The target is a BolA-like protein from an unclassified Coemansia fungus, and the sequence used here may be a single domain of it.

Target sequence: MSSLPDDIKLKAEAEFPGCQVFLDDISGGCGAMYRVTLVWDGFEGMNRLKKHQRVNAAFKAEIAKMHAFEQKTFTKAQYEEELAKTATNPEETQ

The binder is a nanobody (VHH) of 113 residues.

Starting design: QVQLQESGGGLVQPGGSLRLSCAASGTGSNINNMGWYRQAPGKERELVASILSPDWIIYAESVEGRFTISRDNVKNTLYLQMNSLKPEDTAMYYCRDIIRDSWGQGTQVTVSS

Structure prediction before any mutation:
Amino acid sequence: MSSLPDDIKLKAEAEFPGCQVFLDDISGGCGAMYRVTLVWDGFEGMNRLKKHQRVNAAFKAEIAKMHAFEQKTFTKAQYEEELAKTATNPEETQ
Amino acid sequence: QVQLQESGGGLVQPGGSLRLSCAASGTGSNINNMGWYRQAPGKERELVASILSPDWIIYAESVEGRFTISRDNVKNTLYLQMNSLKPEDTAMYYCRDIIRDSWGQGTQVTVSS
């Protein structure tokens, strides 16, 4: 039996060749809530709706097994900017 | 809950070297997607270097060629090797778990003669 993280990684490789995929279990251990971050230059030129639809289509079977699914999509340049932008919120310590 | 603890900061002369460490601990901790940030007095916190699984490493232009980010998965520890230090590298340095958005409390690096 394959796990949801493994299935997502396999489908990401097939549907988004050359992407970076990051998975975060946001359930606190319940096991059915994931955030998927995809970094893929093939998103260049797609608006947010097209990216959302493309990702939902690719992971349709896996999303059906989840209580919650969050997605974040970036080109590599956008992700580098995103990493730099978080530097403007410096004091969220806990 | 993930906890991050930096160490290795200090006072060093220009041209010197320091190695920062960031030990990760707590339930679910890992060092797969980590970064080093710094904040100089009067400035915003900025990205210095990040390492994202499996092998994507990003450096700020100002430190490229002088700083090296690395990690030790056995010790669950992130490192920043800083060579050829300059006064403008003076800052509080923070490690961050990028996916979980967790930060350490920082270690001070001061470069002065």

The site spans two kinds of structure. Target strands supply Q20, F22, D24, T37 and V39, while a helix supplies K76, Y79, E80, L83 and A84 and runs into a loop bearing T86 and A87. Residues are numbered sequentially along each chain, without an antibody numbering scheme. Every structure and binding outcome described here comes from computation, and none has been measured.

At the start, the binder's CDR1 meets target F22 through N33. In CDR2, L52 rests against target F22 and Y79, W56 lies among target Q20, V39, K76, Y79 and E80, and I58 touches target E80. In CDR3, R96 reaches target T86, I98 meets target L83, and I99 covers target F22 and D24. Framework residues Y37 and R45 contact the end of the target helix and the loop beyond it. Each round makes a substitution in the working design, the best binder found up to that point, and is judged against it.

## Round 1: S50D

With S50D in CDR2, predicted affinity decreases. The original serine only grazes target L83, and the aspartate variant cannot be placed on the target with confidence. A charged group is costly to strip of water, and a leucine offers nothing in return, which may explain the loss. The starting design remains the working design.

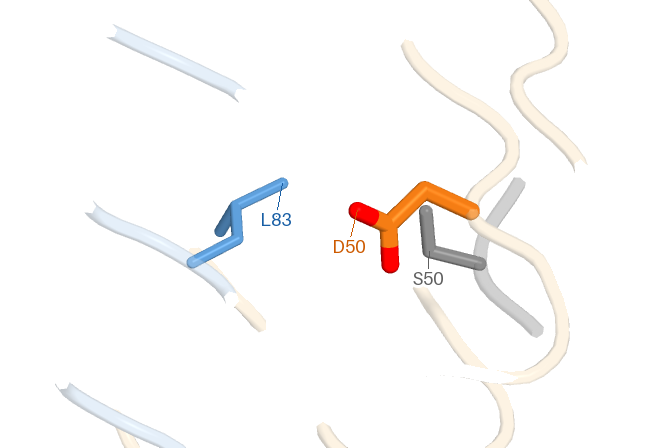
S50D beside target L83, with the old side chain in gray, the new one in orange and target residues in blue. These views use one predicted model apiece and draw its polar contacts as dashes; some don't hold up in repeat predictions, and the text doesn't count them.

## Round 2: R96G

R96G, in CDR3, leaves predicted binding essentially unchanged. The arginine leans on target T86 and hydrogen bonds to it, whereas glycine makes no lasting contact. The binder shifts on the target: W56 gains a hydrogen bond to target E80, R100 forms a salt bridge with target D24, and I99 reaches target Y79. Meanwhile L52 and I99 leave target F22, and Y37 leaves target A87. These gains and losses seem to cancel, so a hydrogen bond seen in a model is not necessarily indispensable. The substitution is not kept.

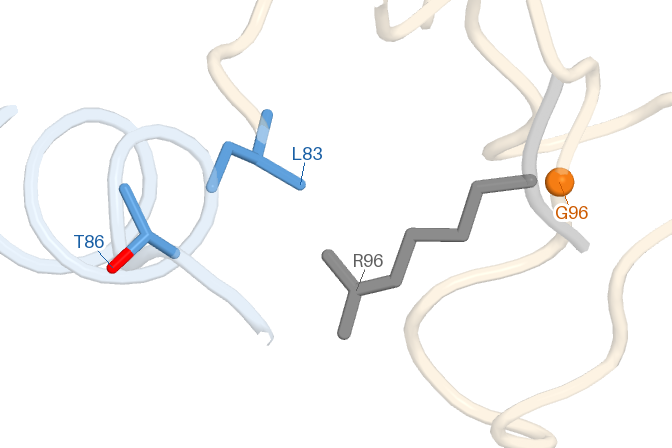
R96G, shown with target L83 and T86.

## Round 3: W56F

Predicted affinity is lower with W56F. The CDR2 tryptophan bridges target Q20 and V39 on the strands and K76, Y79 and E80 on the helix. With phenylalanine, no reliable binding mode emerges. The side chain is still aromatic, but its single ring may be too small to span the same surface, so W56 stays.

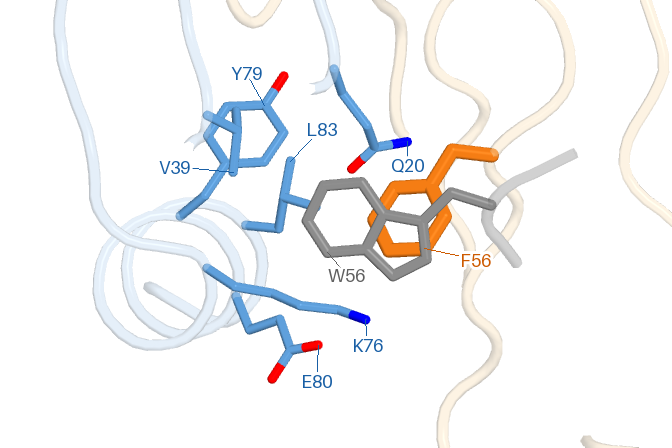
W56F among target Q20, V39, K76, Y79, E80 and L83.

## Round 4: W56K

Computed binding goes down with W56K, and the position of the binder becomes uncertain. Lysine could in principle pair with target E80, but it would also lie near the like-charged target K76. A thin, flexible chain is probably a poor substitute for a broad ring against target V39 and Y79. The variant is set aside.

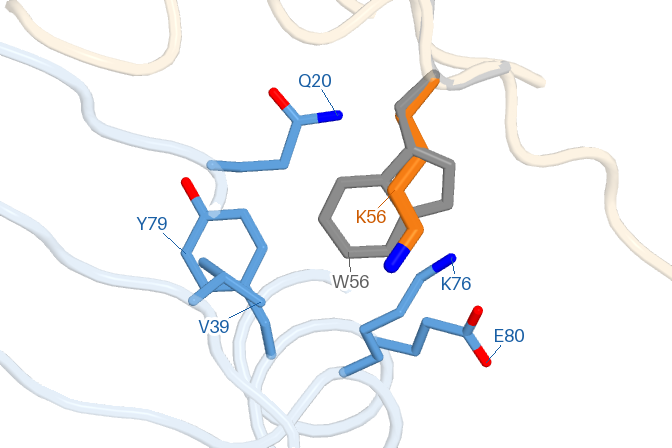
W56K laid onto the earlier design's pose, with target Q20, V39, K76, Y79 and E80.

## Round 5: S53Y

After S53Y, predicted binding is about the same. This CDR2 serine makes only glancing contact with target Q20 and F22, and the much larger tyrosine merely brushes Q20. The position appears to sit at the rim of the interface, where added bulk finds little to press against. The working design keeps its serine.

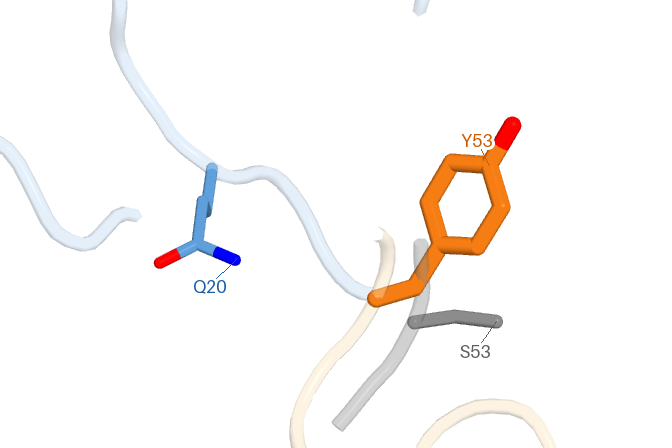
S53Y next to target Q20.

## Round 6: W56S

W56S is expected to reduce affinity. Serine removes the whole ring system that lay against target V39, Y79 and their neighbours, and the model no longer settles on a convincing complex. Such a short side chain presumably leaves the space between strand and helix unfilled. Tryptophan is retained.

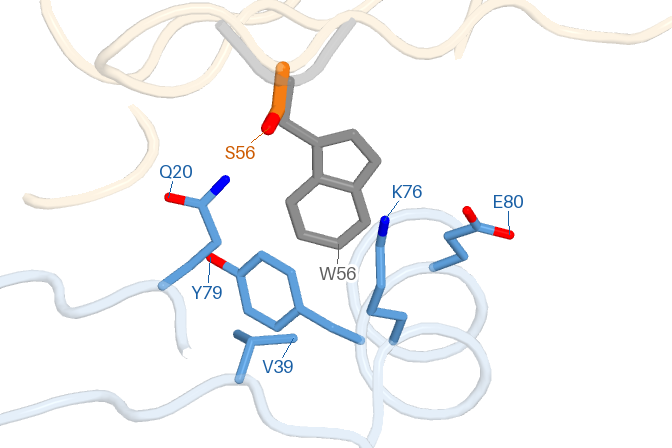
W56S superimposed on the earlier design's pose, with target Q20, V39, K76, Y79 and E80.

## Round 7: W56Y

For W56Y, predicted binding is reduced. Tyrosine resembles tryptophan in offering both an aromatic face and a hydrogen bond donor, yet the variant yields no dependable placement. Together with the phenylalanine result, this suggests that the patch around target V39 and Y79 suits the particular size and outline of tryptophan's fused rings. The working design is still the starting one.

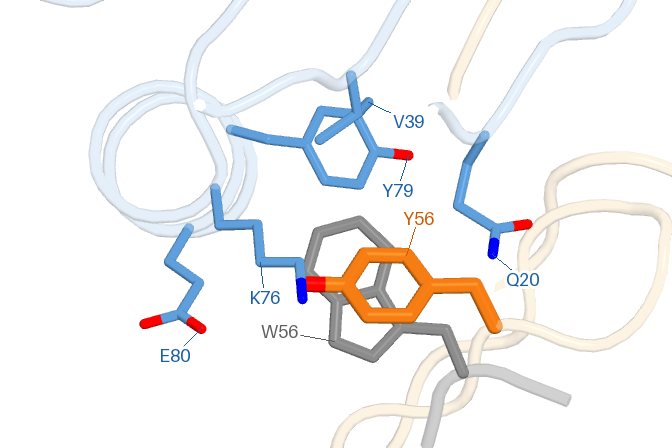
W56Y in the vicinity of target Q20, V39, K76, Y79 and E80.

## Round 8: S50Y

With S50Y, predicted affinity increases. Where serine hardly reached target L83, the tyrosine ring now sits against it. Other contacts appear too: binder N33 hydrogen bonds to target Y79, W56 hydrogen bonds to target E80, and I99 meets target T37, although Y37 loses touch with target A87.

The likely reason is that the ring fills a gap and shields the leucine from water, helping the surrounding residues seat themselves. A weak contact beside a hydrophobic target residue is often worth exploring in this way. S50Y is carried into the working design.

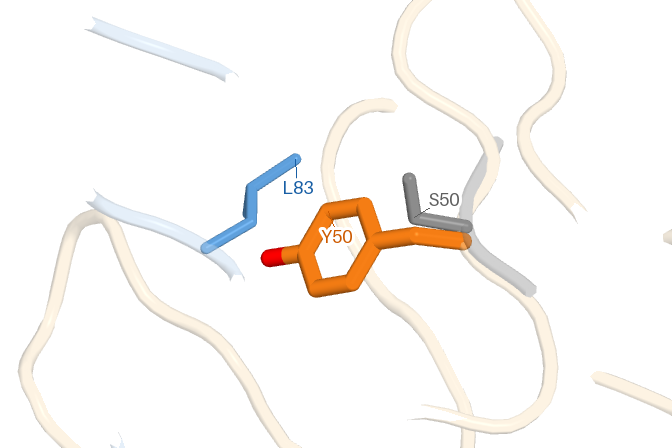
S50Y alongside target L83.

## Round 9: Y50Q

Predicted affinity falls sharply with Y50Q. The ring that covered target L83 gives way to a flexible polar side chain, and the complex can no longer be modelled with confidence. Glutamine has some reach but lacks a broad nonpolar face, which seems to be what the leucine favors. Y50 stays.

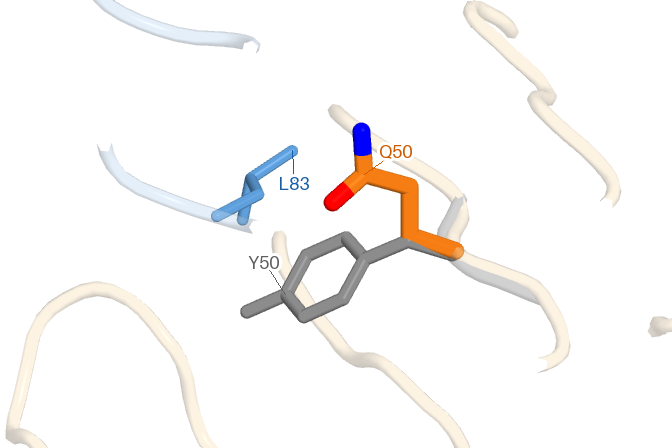
Y50Q laid onto the earlier design's pose, with target L83.

## Round 10: N33V

N33V, in CDR1, is expected to reduce affinity greatly. In the working design, this asparagine lies against target F22 and hydrogen bonds to target Y79. The valine variant has no well-defined binding mode. Valine might look a good match for two aromatic residues, but its side chain cannot make the hydrogen bond, and its branching may fit the space poorly. The asparagine is kept.

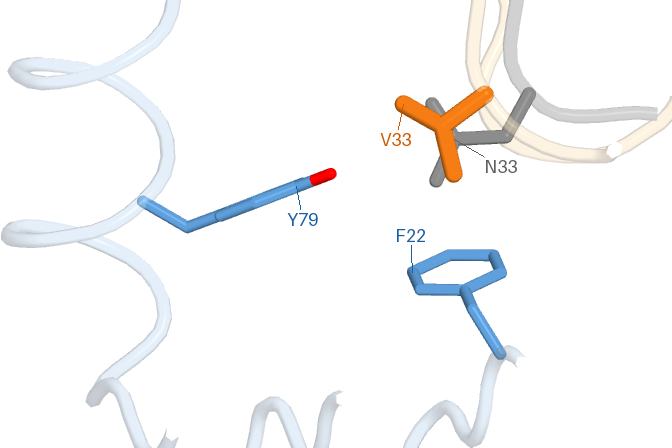
N33V near target F22 and Y79.

## Round 11: Y50W

Computed binding goes down steeply with Y50W. Tyrosine's contact with target L83 is not replaced by any arrangement the model can support. Tryptophan may simply be too wide for the space beside the target helix. With serine, aspartate and glutamine also faring worse than tyrosine, position 50 appears to need a nonpolar face of a particular size, and it keeps Y50.

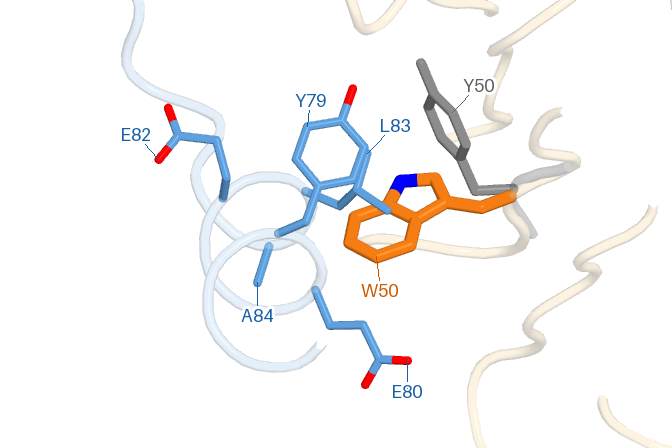
Y50W overlaid on the earlier design's pose, with target Y79, E80, E82, L83 and A84.

## Round 12: S53N

Predicted affinity is far lower with S53N. The serine only skims target Q20, yet the asparagine variant cannot be positioned reliably. The contacts do not explain this, particularly as tyrosine was tolerated here before Y50 was introduced. A lightly engaged position is evidently not always free to vary, and S53 remains.

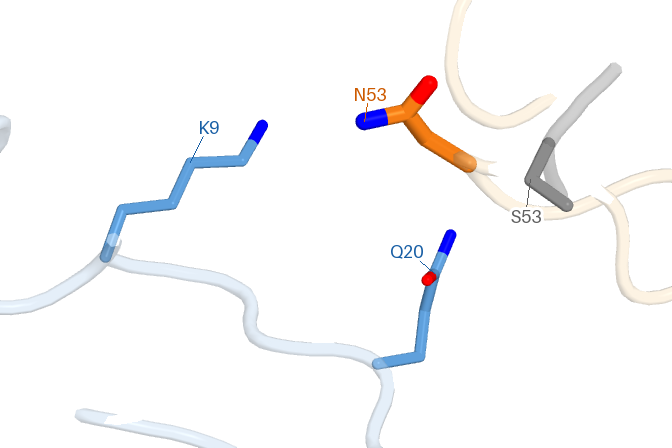
S53N, shown with target K9 and Q20.

## Round 13: W56F

W56F, now made in the design carrying Y50, again lowers predicted affinity. This time the complex is defined well enough to inspect. Phenylalanine keeps contact with target Q20 and Y79 but loses V39, K76 and E80, including the hydrogen bond to E80 that its ring cannot donate.

Binder Y50 picks up contact and a hydrogen bond with target Y79, while L52 loses that residue and I99 loses target T37. The rearrangement apparently fails to make up for the smaller ring's reduced coverage, so the substitution is dropped.

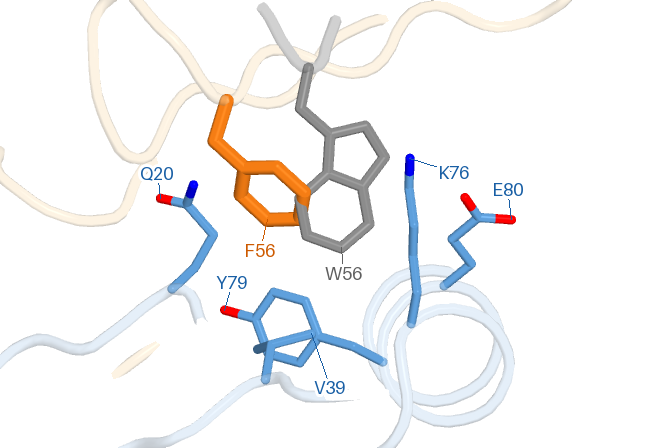
W56F in the design carrying Y50, with target Q20, V39, K76, Y79 and E80.

## Round 14: W56K

With W56K in the same background, predicted binding is strongly reduced. Lysine gives up the tryptophan's broad contact with strand and helix, and once more no credible complex results. Neither Y50 nor the chance of a salt bridge to target E80 appears to compensate. The working design is unaltered.

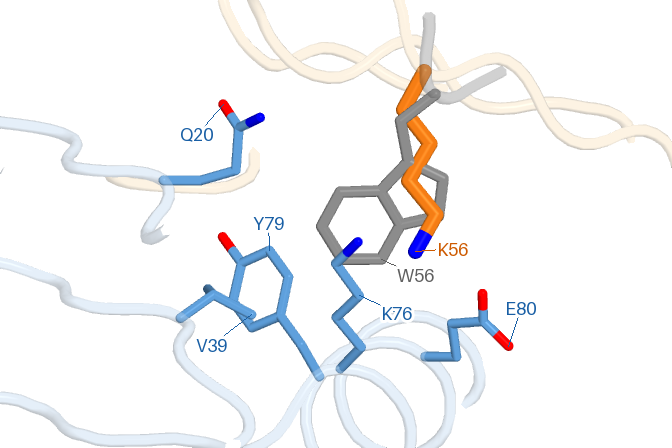
W56K placed on the earlier design's pose, with target Q20, V39, K76, Y79 and E80.

## Round 15: L52I

L52I, in CDR2, is expected to enhance affinity. In the working design, the leucine touches target Y79 and L83, whereas isoleucine touches target F22 and Y79. A backbone hydrogen bond also forms between binder S53 and target Q20, while W56 loses its contact with Q20.

The two side chains have the same composition, but isoleucine branches closer to the backbone. That shape plausibly fits better against the aromatic pair from the target's strand and helix. L52I joins S50Y in the working design.

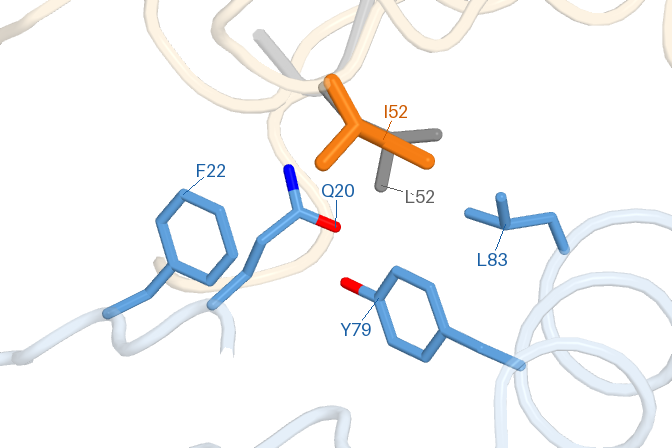
L52I among target Q20, F22, Y79 and L83.

## Round 16: I98Q

Predicted binding is improved by I98Q in CDR3. Isoleucine touches target L83 alone. Glutamine preserves that contact, extends to target Y79 and hydrogen bonds to it. Binder I52 also gains target L83 and W56 regains target Q20, though the backbone hydrogen bond from S53 to Q20 disappears.

Glutamine probably suits this spot because its methylene groups can lie against the leucine while its amide engages the tyrosine. A polar residue can thus serve beside a hydrophobic one if it has a partner within reach. I98Q is carried forward.

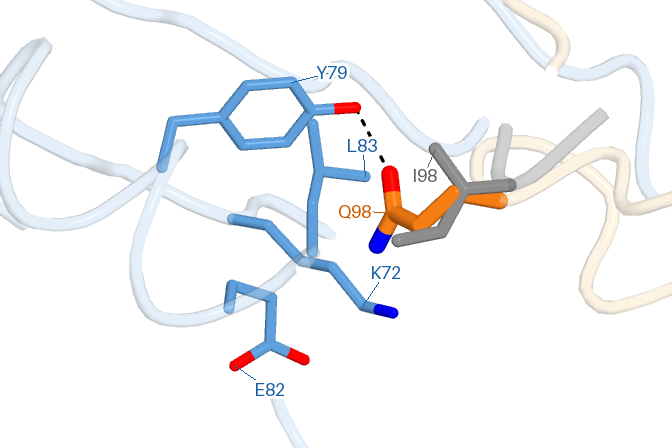
I98Q, shown with target K72, Y79, E82 and L83.

## Round 17: I99A

Predicted affinity decreases with I99A. This CDR3 isoleucine covers target F22 and T37, and alanine reaches only F22. Further away, binder Y37 no longer presses against target L83, and W56 loses target Y79. The larger side chain seems to brace the binder against the strands, helping other contacts stay in place. I99 is retained.

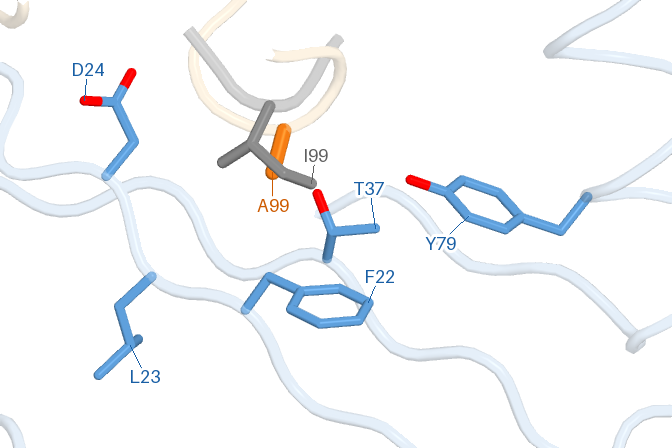
I99A facing target F22, L23, D24, T37 and Y79.

## Round 18: W56L

W56L brings a large drop in predicted affinity. Of the tryptophan's partners, leucine keeps only target K76, and the hydrogen bond to target E80 is gone. The binder shifts, so that R45 forms a salt bridge with target E92, I52 meets target Q20 and I99 meets target D24. At the same time, L47 leaves target L83 and A84, and R100 loses its close contact with D24. Hydrophobicity alone appears insufficient at position 56, and the variant is discarded.

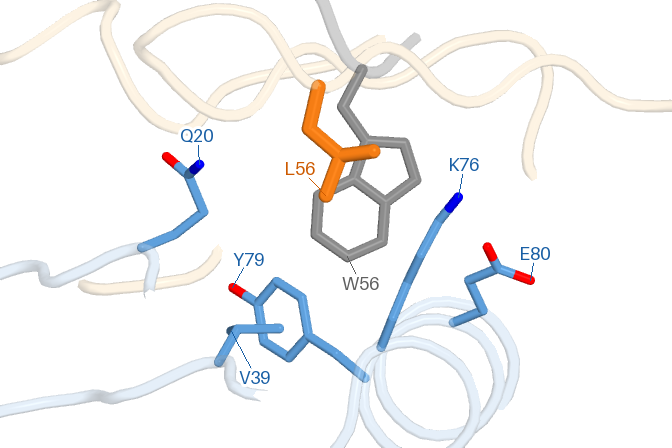
W56L with target Q20, V39, K76, Y79 and E80.

## Round 19: W56I

With W56I, computed binding goes down markedly. Isoleucine likewise touches only target K76, giving up Q20, V39, Y79 and E80, and binder Y37 loses its close fit against target L83. The branched shape that suited position 52 probably lacks the span needed here, and it offers no side-chain hydrogen bond donor. W56 stays.

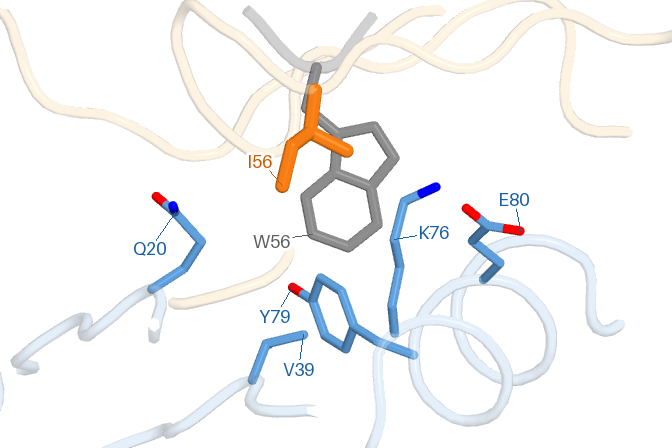
W56I with target Q20, V39, K76, Y79 and E80.

## The resulting design

The best design overall is the one from round 16, carrying S50Y+L52I+I98Q. Its predicted affinity is far higher than that of the starting design, and its interface is modelled with confidence.

Final design: QVQLQESGGGLVQPGGSLRLSCAASGTGSNINNMGWYRQAPGKERELVAYIISPDWIIYAESVEGRFTISRDNVKNTLYLQMNSLKPEDTAMYYCRDQIRDSWGQGTQVTVSS

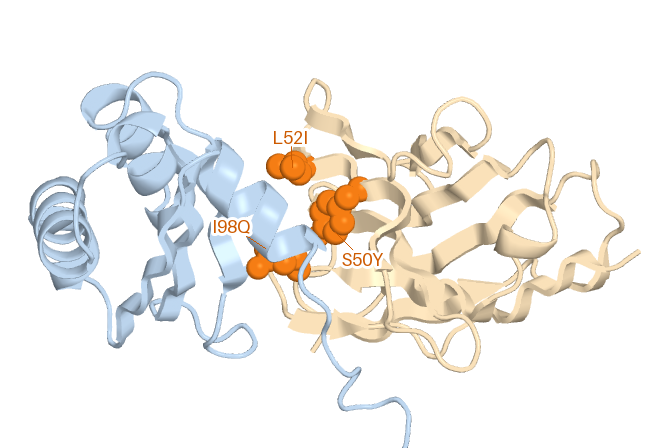
The whole final complex, with the target in pale blue, the binder in pale orange and the side chains that differ from the start as orange spheres.

## What this target wants from a binder

The predictions favor a binder that covers target F22, Y79 and L83 with well-fitted side chains and supplies hydrogen bonds to target Y79 and E80. Binder position 56 calls for tryptophan, which spans strand and helix and bonds to target E80. Position 50 favors tyrosine against target L83, and position 52 favors isoleucine amid target F22, Y79 and L83. Amides at binder N33 and Q98 combine close contact with hydrogen bonds to target Y79, while position 99 benefits from enough nonpolar bulk to reach both target F22 and T37.

Around this core, framework residues Y37, E44, R45 and L47 meet the end of the target helix and its adjoining loop, I58 touches target E80, and R100 engages target L23 and D24. These positions were not varied, so their preferences are unknown.

The predictions argue against replacing W56 with a smaller aromatic, aliphatic, polar or positively charged residue, and against aspartate, glutamine or the bulkier tryptophan at position 50. They also disfavor valine at 33, alanine at 99 and, for unclear reasons, asparagine at 53. Throughout, they favor matching each side chain's shape and hydrogen bonding to its spot over simply adding size or hydrophobicity.